Designing a minibinder against Csm2

The target is the CRISPR system Cms protein Csm2 from Thermosipho.

Target sequence: MRNDNFSRQRNSQKEFINQELAEKILNPDSDPDGENLFEYSKEISKEIKVLSSTQLRKYYDEVKKIPNNKDYKYHLKRFIAVFLYSVNKIKNKKNKEVVEKFSESIKNLALVASNNDERYFKRFRDFFEALVAYHTYYKNNNNNKE

Starting binder sequence: QISLEAFRAALPGMNDSELDALLALVELARRYNPGNRKYFQRLIDILEDVMDRRARKRRRSGRGADDAQ

Here is the predicted structure of the unmutated complex.
């Protein structure tokens, strides 16, 4: 039963979230209760345990600085460039696949947010907040210290 | 939907950073579920009570300028 979901885990080699899914997650009309927002932020947080909590919080802090006004589109595009540059610096042979999937997923979410109205940006910020929160929980509880 | 009793029972096993993360998630969930706002508020109240109790225990005794008395 539960292991039959294995095929979903293999649907993409490039990203955890493609642009179609990003649109579904960030659109309040398609995900009004945030079911997908919470589910995917949680599942991705488990996949990226290799990333430090400090680093993820740093990226989220940059998102929080983006003003919730007409300029958010420009600032999101700037965020994407800085984020991809920073993430590229932490890649190594061991983490390359996870880091690339993560960075592409955040790029897709941010691009969809930058190409739509402010509701999408607000959800992008909420997604990142949930991601950092779930990552804190799973990194501490995934038995790094157990 | 978890019961208030079960939620409270899970908290002793969490450290402070985990409690902070859980609070953030519950606050997000409250905003996304306005029809169930009272339930999420109760979860928040439980969390804040636990966190406040822990903060009082960790507070330096010097806080308590107290025993100088």
């Amino acid at each position: 039963m539960r292991n039959d979901n294995f095929s979903r885990q293999r649907n993409s080699q490039k990203e955890f979230i493609n642009q179609e899914l990003a649109e579904k997650i960030l659109n309040p009309d398609s995900d009004p209760d945030g079911e997908n927002l919470f589910e995917y932020s949680k599942e991705i947080s488990k996949e990226i345990k290799v990333l430090s909590s400090t680093q993820l919080r740093k990226y989220y802090d940059e998102v929080k600085k983006i003003p919730n006004n007409k300029d958010y589109k420009y600032h999101l595009k700037r965020f994407i460039a800085v984020f991809l540059y920073s993430v590229n610096k932490i890649k190594n042979k061991k983490n390359k696949e996870v880091v690339e999937k993560f960075s592409e997923s955040i790029k897709n979410l941010a691009l969809v947010a930058s190409n739509n109205d402010e509701r999408y940006f607000k959800r992008f910020r909420d997604f990142f907040e949930a991601l950092v929160a779930y990552h804190t929980y799973y990194k501490n509880n995934n038995n790094n210290k157990e | 939907q978890i019961s208030l009793e079960a939620f409270r029972a899970a908290l002793p096993g969490m450290n402070d950073s985990e409690l902070d993360a859980l609070l953030a998630l519950v606050e997000l969930a409250r905003r996304y579920n306005p029809g169930n706002r009272k339930y999420f508020q109760r979860l928040i109240d439980i969390l804040e009570d636990v966190m406040d109790r822990r903060a009082r225990k960790r507070r330096r005794s010097g806080r308590g300028a107290d025993d100088a008395q």

Every complex described here is a computed model, and every binding outcome is predicted from those models rather than measured.

The first candidate mutates binder Ser17 to Ala, Glu18 to Leu, Ala21 to Thr and Leu28 to Ile, all in helix 2. On the target, Ser17 grazes Thr136 and Asn140, Glu18 meets Asn140, Ala21 rests against Ala133 and Thr136, and Leu28 contacts Phe38, Asp126, Glu129 and Ala130. Predicted affinity falls sharply, and no reliable pose emerges. Threonine and isoleucine branch near the backbone and may fit this helical interface poorly.

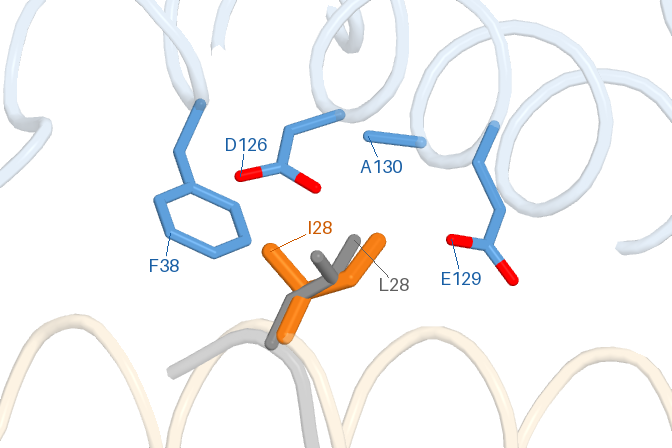
Leu28 to Ile beside target Phe38 and Ala130, with the old side chain gray, the new one orange and target residues blue. The close-ups each come from a single predicted structure, whose polar contacts are dashed; the text goes by what most predictions agree on, which may be fewer bonds.

The next candidate changes Asn15 to Asp, Glu18 to Ala, Leu28 to Gln and Asn33 to Asp. Asn15 and Glu18 lie by target Asn140, Leu28 meets target Phe38, and Asn33 has no steady partner. It ranks far lower and cannot be placed with confidence. Putting a polar group into the largely hydrophobic site of Leu28 is a plausible cause.

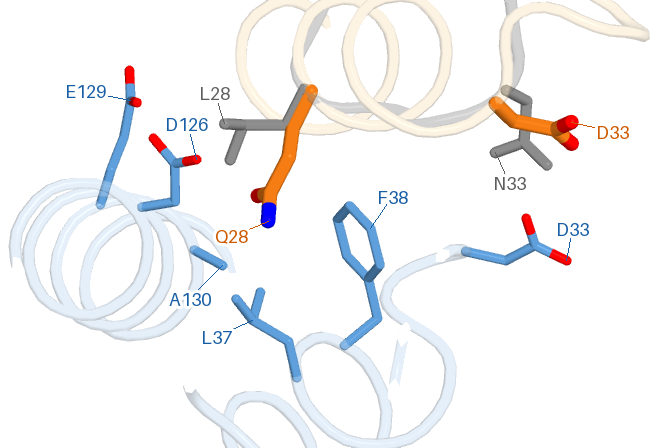
Leu28 to Gln and Asn33 to Asp, overlaid on the earlier pose near target Asp33 and Phe38.

Glu18 to Asp and Ala21 to Leu alter the residues facing target Asn140, Ala133 and Thr136. Predicted affinity falls. Asp18 forms a salt bridge with target Arg57, which Leu21 also reaches, but the binder shifts and its Leu28 leaves target Glu129 and Ala130. The bulkier residue at 21 may lever the helix out of place.

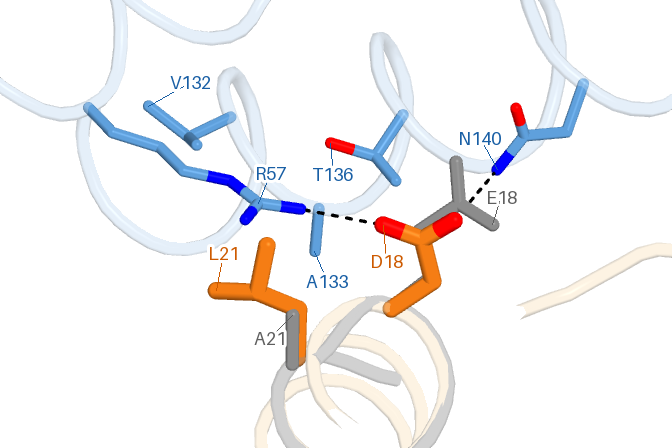
Glu18 to Asp and Ala21 to Leu near target Arg57 and Thr136, with the old binder overlaid on the new pose.

Ala21 to Leu now comes with Ala24 to Thr, Leu25 to Gly and Ala29 to Ser. Leu25 covers target Ala130, Ala133 and Tyr134, while the binder's alanines lie by target Ala133 or Phe38. The candidate ranks much lower, without a dependable pose. Glycine removes a hydrophobic side chain and tends to destabilize helices, so it probably contributes.

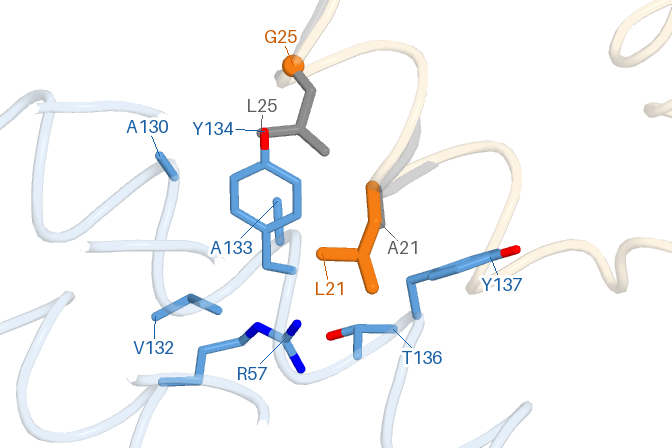
Ala21 to Leu and Leu25 to Gly, overlaid on the earlier pose near target Ala133 and Tyr134.

Glu18 to Leu and Ala29 to His change a residue against target Asn140 and another that just reaches target Phe38. Predicted affinity rises, and this becomes the working design. Leu18 adds contact with target Tyr137, and His29 settles against Phe38. Better coverage of these aromatic rings likely explains the gain.

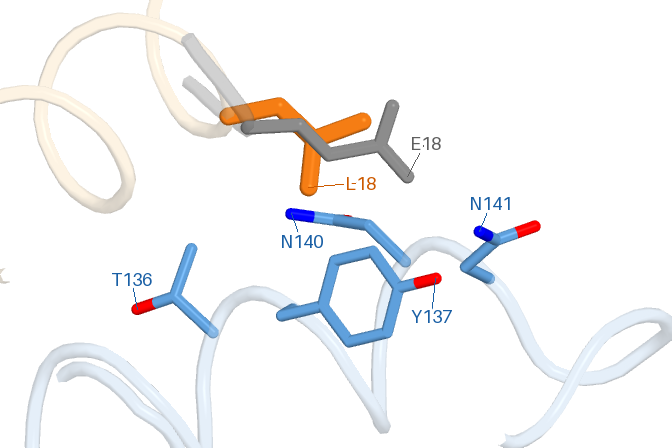
Glu18 to Leu beside target Tyr137 and Asn140.

Ser17 to Lys is paired with Asp66 to Arg. Ser17 skims target Thr136 and Asn140, while Asp66 sits in a loop without a lasting partner. The ranking is essentially unchanged, so neither is kept. Lys17 only brushes Thr136 and Arg66 stays unengaged, suggesting that both are peripheral.

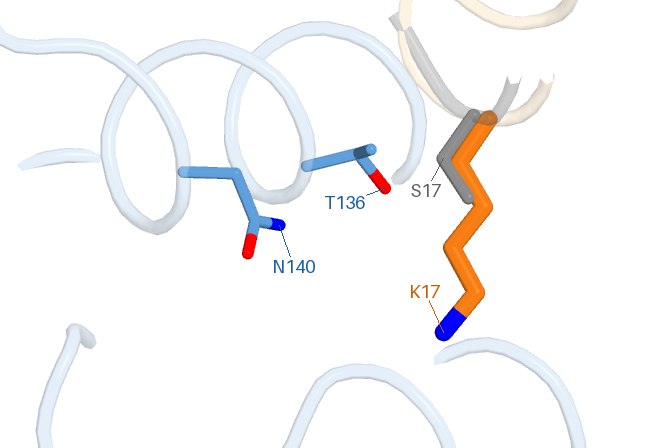
Ser17 to Lys beside target Thr136 and Asn140.

Another candidate combines Met14 to Lys, Ser17 to Gln, Leu18 to Gln and Asp20 to Pro. Of the old residues, only Leu18 makes firm contact, with target Tyr137 and Asn140. It ranks higher, and all four mutations are carried forward. Lys14 reaches from its loop to lie against Tyr137 and hydrogen bond with it, while Gln18 keeps the leucine's contacts and hydrogen bonds to that tyrosine's backbone. These bonds are the likeliest benefit, since Gln17 and Pro20 add no contact.

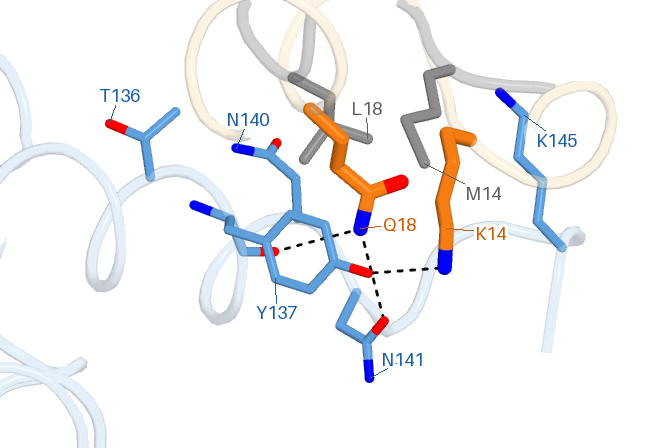
Leu18 to Gln and Met14 to Lys around target Tyr137 and Asn140.

Next come Lys14 to Glu, Ala21 to Tyr, Ala24 to Ser and His29 to Phe, at positions facing target Tyr137, Ala133, Glu129 and Phe38, respectively. Predicted affinity falls steeply. Tyr21 hydrogen bonds to target Arg57 and Ser24 to target Glu129, but the binder moves and position 14 loses its hydrogen bond. Crowding at 21 may again outweigh the new contacts.

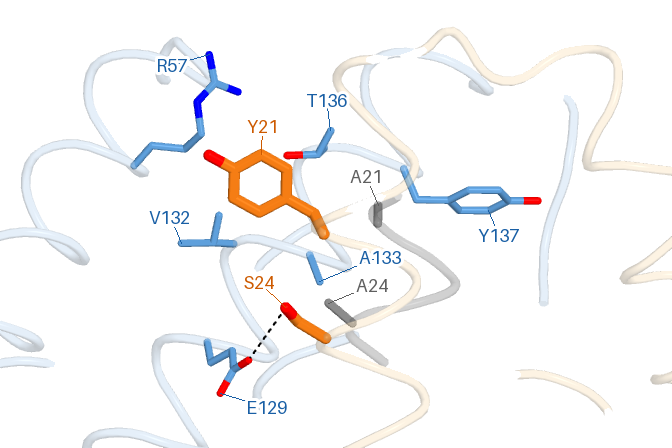
Ala21 to Tyr and Ala24 to Ser near target Arg57, Glu129 and Ala133.

Asn15 to Ser and Ala24 to Val replace a loop residue that now hydrogen bonds to the backbone of target Asn140 and an alanine grazing target Glu129 and Ala133. The candidate ranks higher and becomes the working design. Ser15 gives up the bond, but Val24 sits firmly against Glu129 and Ala133, probably filling space that alanine leaves empty.

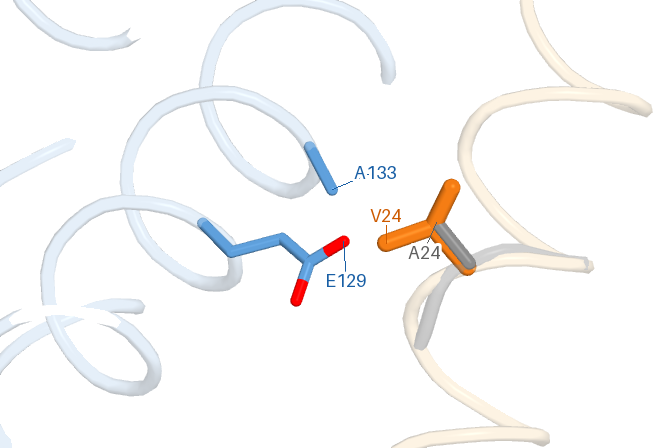
Ala24 to Val beside target Glu129 and Ala133.

Arg31 to Gln and Tyr32 to Gln alter the end of helix 2. Arg31 forms a salt bridge with target Asp126, and Tyr32 hydrogen bonds to the same residue while lying against target Asp33, Gly34, Leu37 and Phe38. Predicted affinity falls greatly, leaving the pose uncertain. Glutamine offers neither a charge nor a ring, and both may matter here.

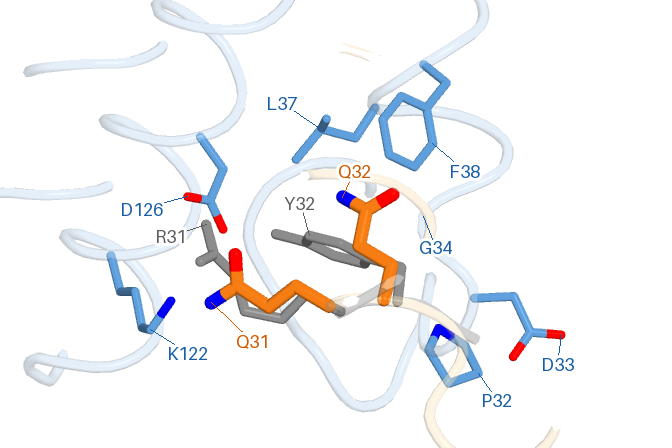
Arg31 to Gln and Tyr32 to Gln, overlaid on the earlier pose near target Phe38 and Asp126.

Leu28 to Lys and Tyr32 to Met change residues that share target Phe38 and Asp126. This candidate ranks far lower, with no trustworthy pose. Although acidic target residues are nearby, lysine may suit the nonpolar surface poorly, and methionine lacks tyrosine's hydroxyl.

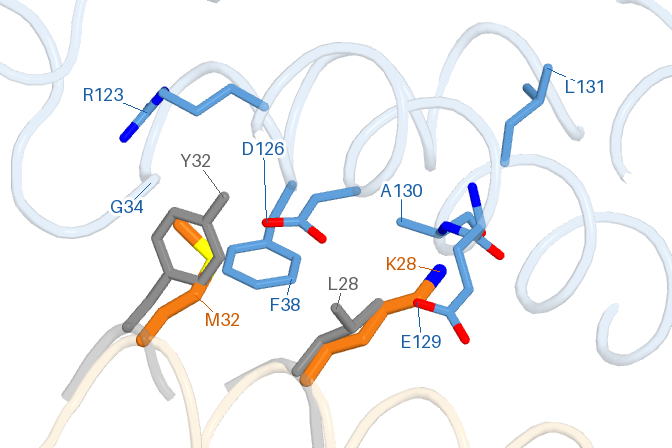
Leu28 to Lys and Tyr32 to Met, overlaid on the earlier pose near target Phe38, Asp126 and Glu129.

The following candidate carries Gly13 to Ser, Gln18 to Met, Leu22 to Gln and His29 to Glu. Gly13 has no regular partner, Gln18 and Leu22 touch target Tyr137, and His29 touches target Phe38. Predicted affinity falls. Those contacts persist, but Met18 loses the hydrogen bonds to the target's Tyr137 backbone and Asn141, which may account for part of the decline.

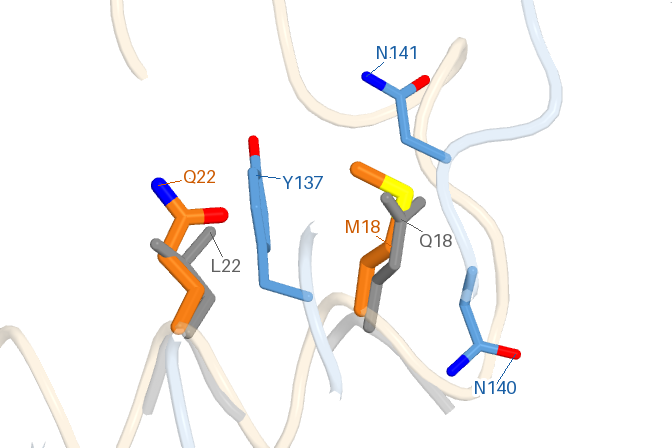
Gln18 to Met and Leu22 to Gln near target Tyr137 and Asn141.

Leu25 to Val and Asn33 to His affect contacts with target Ala130, Ala133 and Tyr134, and a faint one with target Asp33. Predicted affinity holds about level, and the working design stays. Val25 retains only Tyr134, while His33 engages target Asp33 and binder Tyr32 adds target Arg123. The losses and gains may cancel.

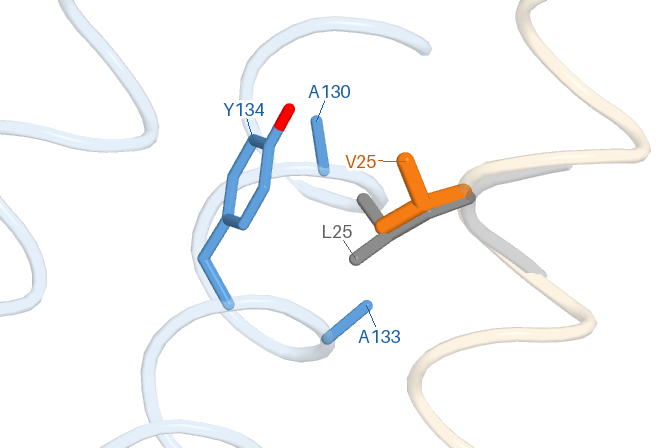
Leu25 to Val beside target Ala130, Ala133 and Tyr134.

Gln18 to Glu and Tyr32 to Arg replace hydrogen bond partners of target Tyr137 and Asp126, respectively. The result ranks much lower, and its pose is unresolved. Charged glutamate cannot donate a hydrogen bond as glutamine can, and arginine probably substitutes poorly for the ring despite the nearby acids.

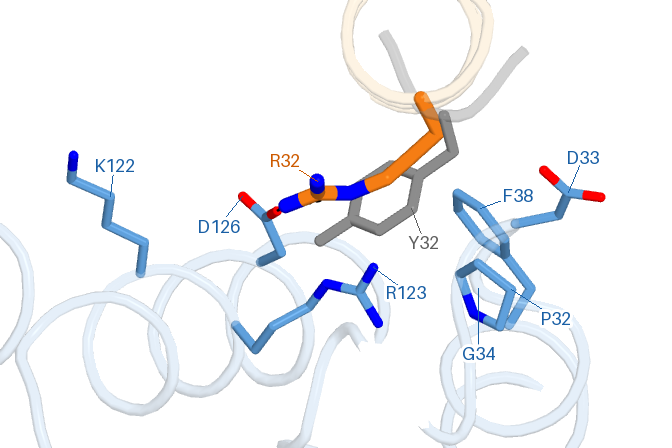
Tyr32 to Arg near target Asp33, Phe38 and Asp126.

Ala21 to Leu is next paired with Tyr32 to Leu. Ala21 now nestles against target Ala133, Thr136 and Tyr137, while Tyr32 spans target Asp33, Gly34, Leu37, Phe38 and Asp126. There is a large fall in predicted affinity. Leu32 loses Asp33, Gly34 and the hydrogen bond, Leu21 leaves Ala133, and binder Gln18 no longer bonds to Tyr137. Hydrophobicity alone seems insufficient without the matching shape.

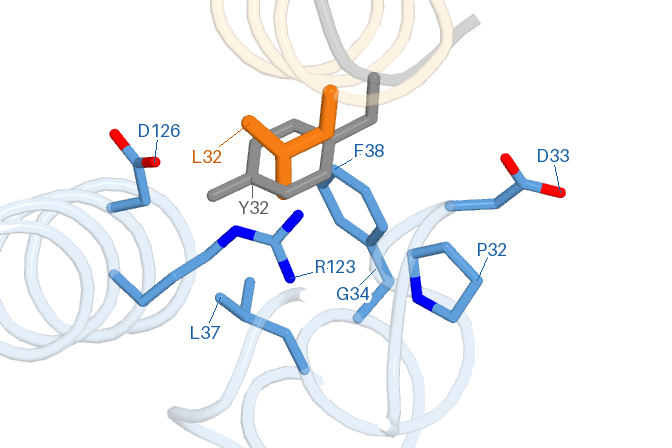
Tyr32 to Leu near target Leu37, Phe38 and Asp126.

Ser15 to Gln and Arg31 to Tyr replace a light contact with target Asn140 and the salt bridge to target Asp126. The candidate ranks far lower. Gln15 finds no partner, Tyr31 leans on target Lys122, and the binder shifts, shedding contacts at both ends of the interface. The salt bridge may help hold the helix in register.

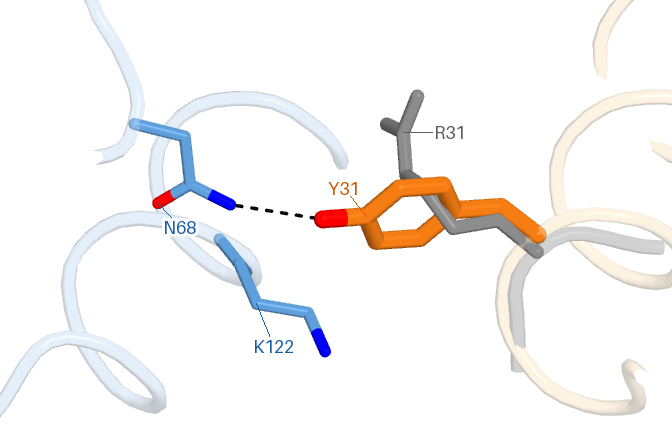
Arg31 to Tyr near target Asn68 and Lys122, with the old binder overlaid on the new pose.

Ser15 to Tyr, Gln18 to Leu, His29 to Glu and Arg31 to Tyr change residues facing target Asn140, Tyr137, Phe38 and Asp126, respectively. Predicted affinity falls heavily. With no credible pose, contacts cannot explain the result, though the new side chains cannot reproduce the polar bonds of Gln18 and Arg31.

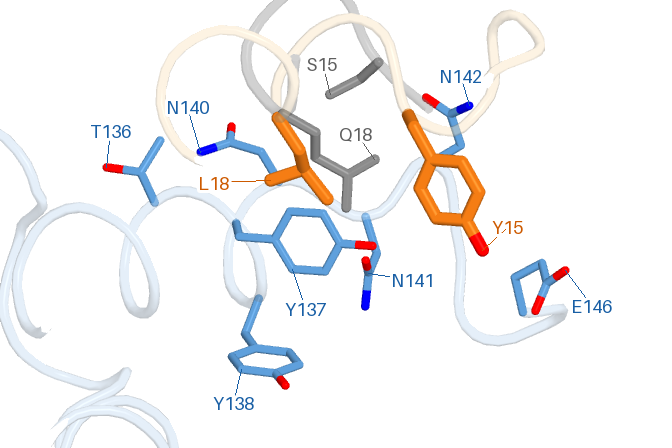
Gln18 to Leu and Ser15 to Tyr, overlaid on the earlier pose near target Tyr137 and Asn140.

Gln18 to His and Arg31 to Thr alter the partners of target Tyr137, Asn141 and Asp126. This pair ranks lower. His18 preserves the hydrogen bond to the Tyr137 backbone but not to Asn141, and Thr31 makes no lasting contact. Binder Gln17 gains a hydrogen bond to target Asn140, apparently too little to offset losses that include the salt bridge.

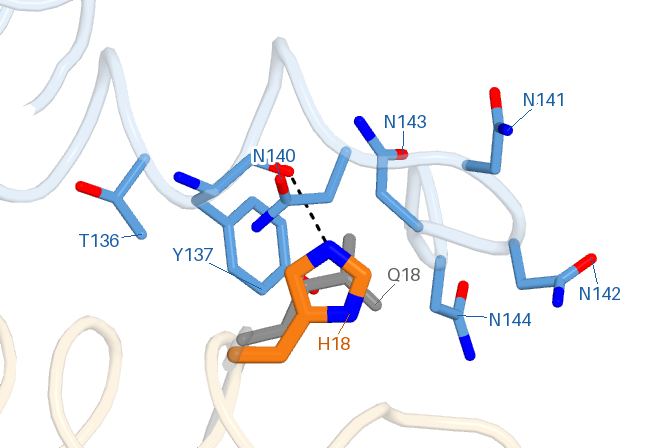
Gln18 to His beside target Tyr137, Asn140 and Asn141.

Gln18 to Val, Leu25 to Val, Leu28 to Ala and His29 to Tyr run along the face that meets target Tyr137, Ala133, Ala130 and Phe38. Predicted affinity falls sharply. Tyr29 hydrogen bonds to target Tyr134, but Val18 makes no such bonds, and neither Val25 nor Ala28 reaches Ala130. Shortening both leucines probably hollows out the center of the interface.

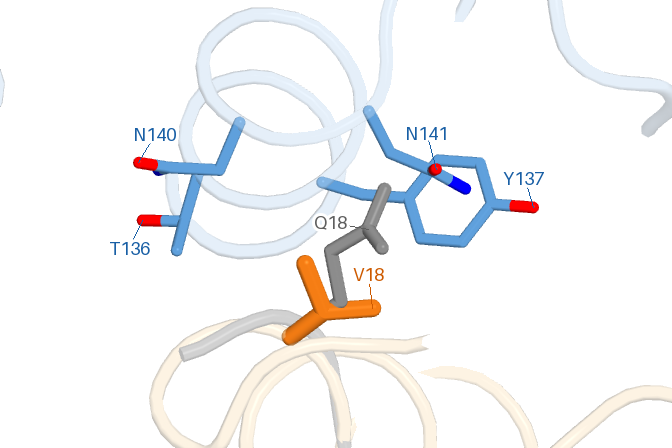
Gln18 to Val beside target Tyr137 and Asn140.

The best design overall is the one formed when Asn15 to Ser and Ala24 to Val are added, and it ranks far higher than the start. Relative to the start, it also carries Met14 to Lys, Ser17 to Gln, Glu18 to Gln, Asp20 to Pro and Ala29 to His.

Final binder sequence: QISLEAFRAALPGKSDQQLPALLVLVELHRRYNPGNRKYFQRLIDILEDVMDRRARKRRRSGRGADDAQ

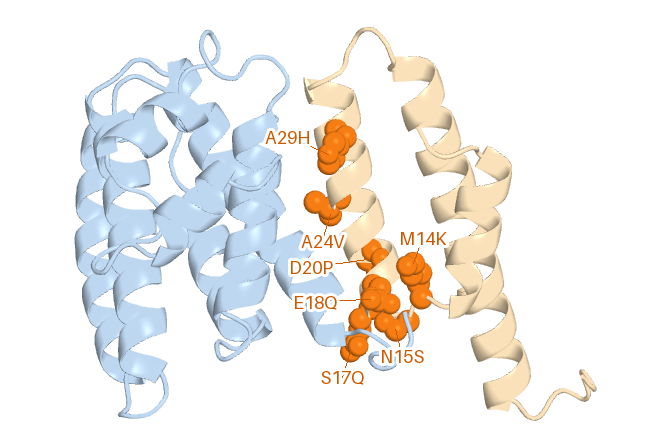
The final complex, with the target pale blue, the binder pale orange and side chains that differ from the start as orange spheres.

The predictions favor a binder helix with a close-fitting hydrophobic center and polar anchors at both ends, although each position's role is inferred from combined mutations. The center consists of a small Ala21, a modestly larger Val24, and Leu25 and Leu28 over the surface around target Ala130 and Ala133, with His29 against target Phe38. At one end, binder Lys14 and Gln18 supply hydrogen bonds around target Tyr137. At the other, positively charged Arg31 and aromatic Tyr32 hold target Asp126.

The predictions disfavor candidates that enlarge position 21, put glycine at 25, or replace Leu28, Arg31 or Tyr32. Valine at 25 appears tolerable alongside His33, and position 17 seems permissive. New polar contacts are not expected to help when they come at the cost of the central fit or the existing anchors.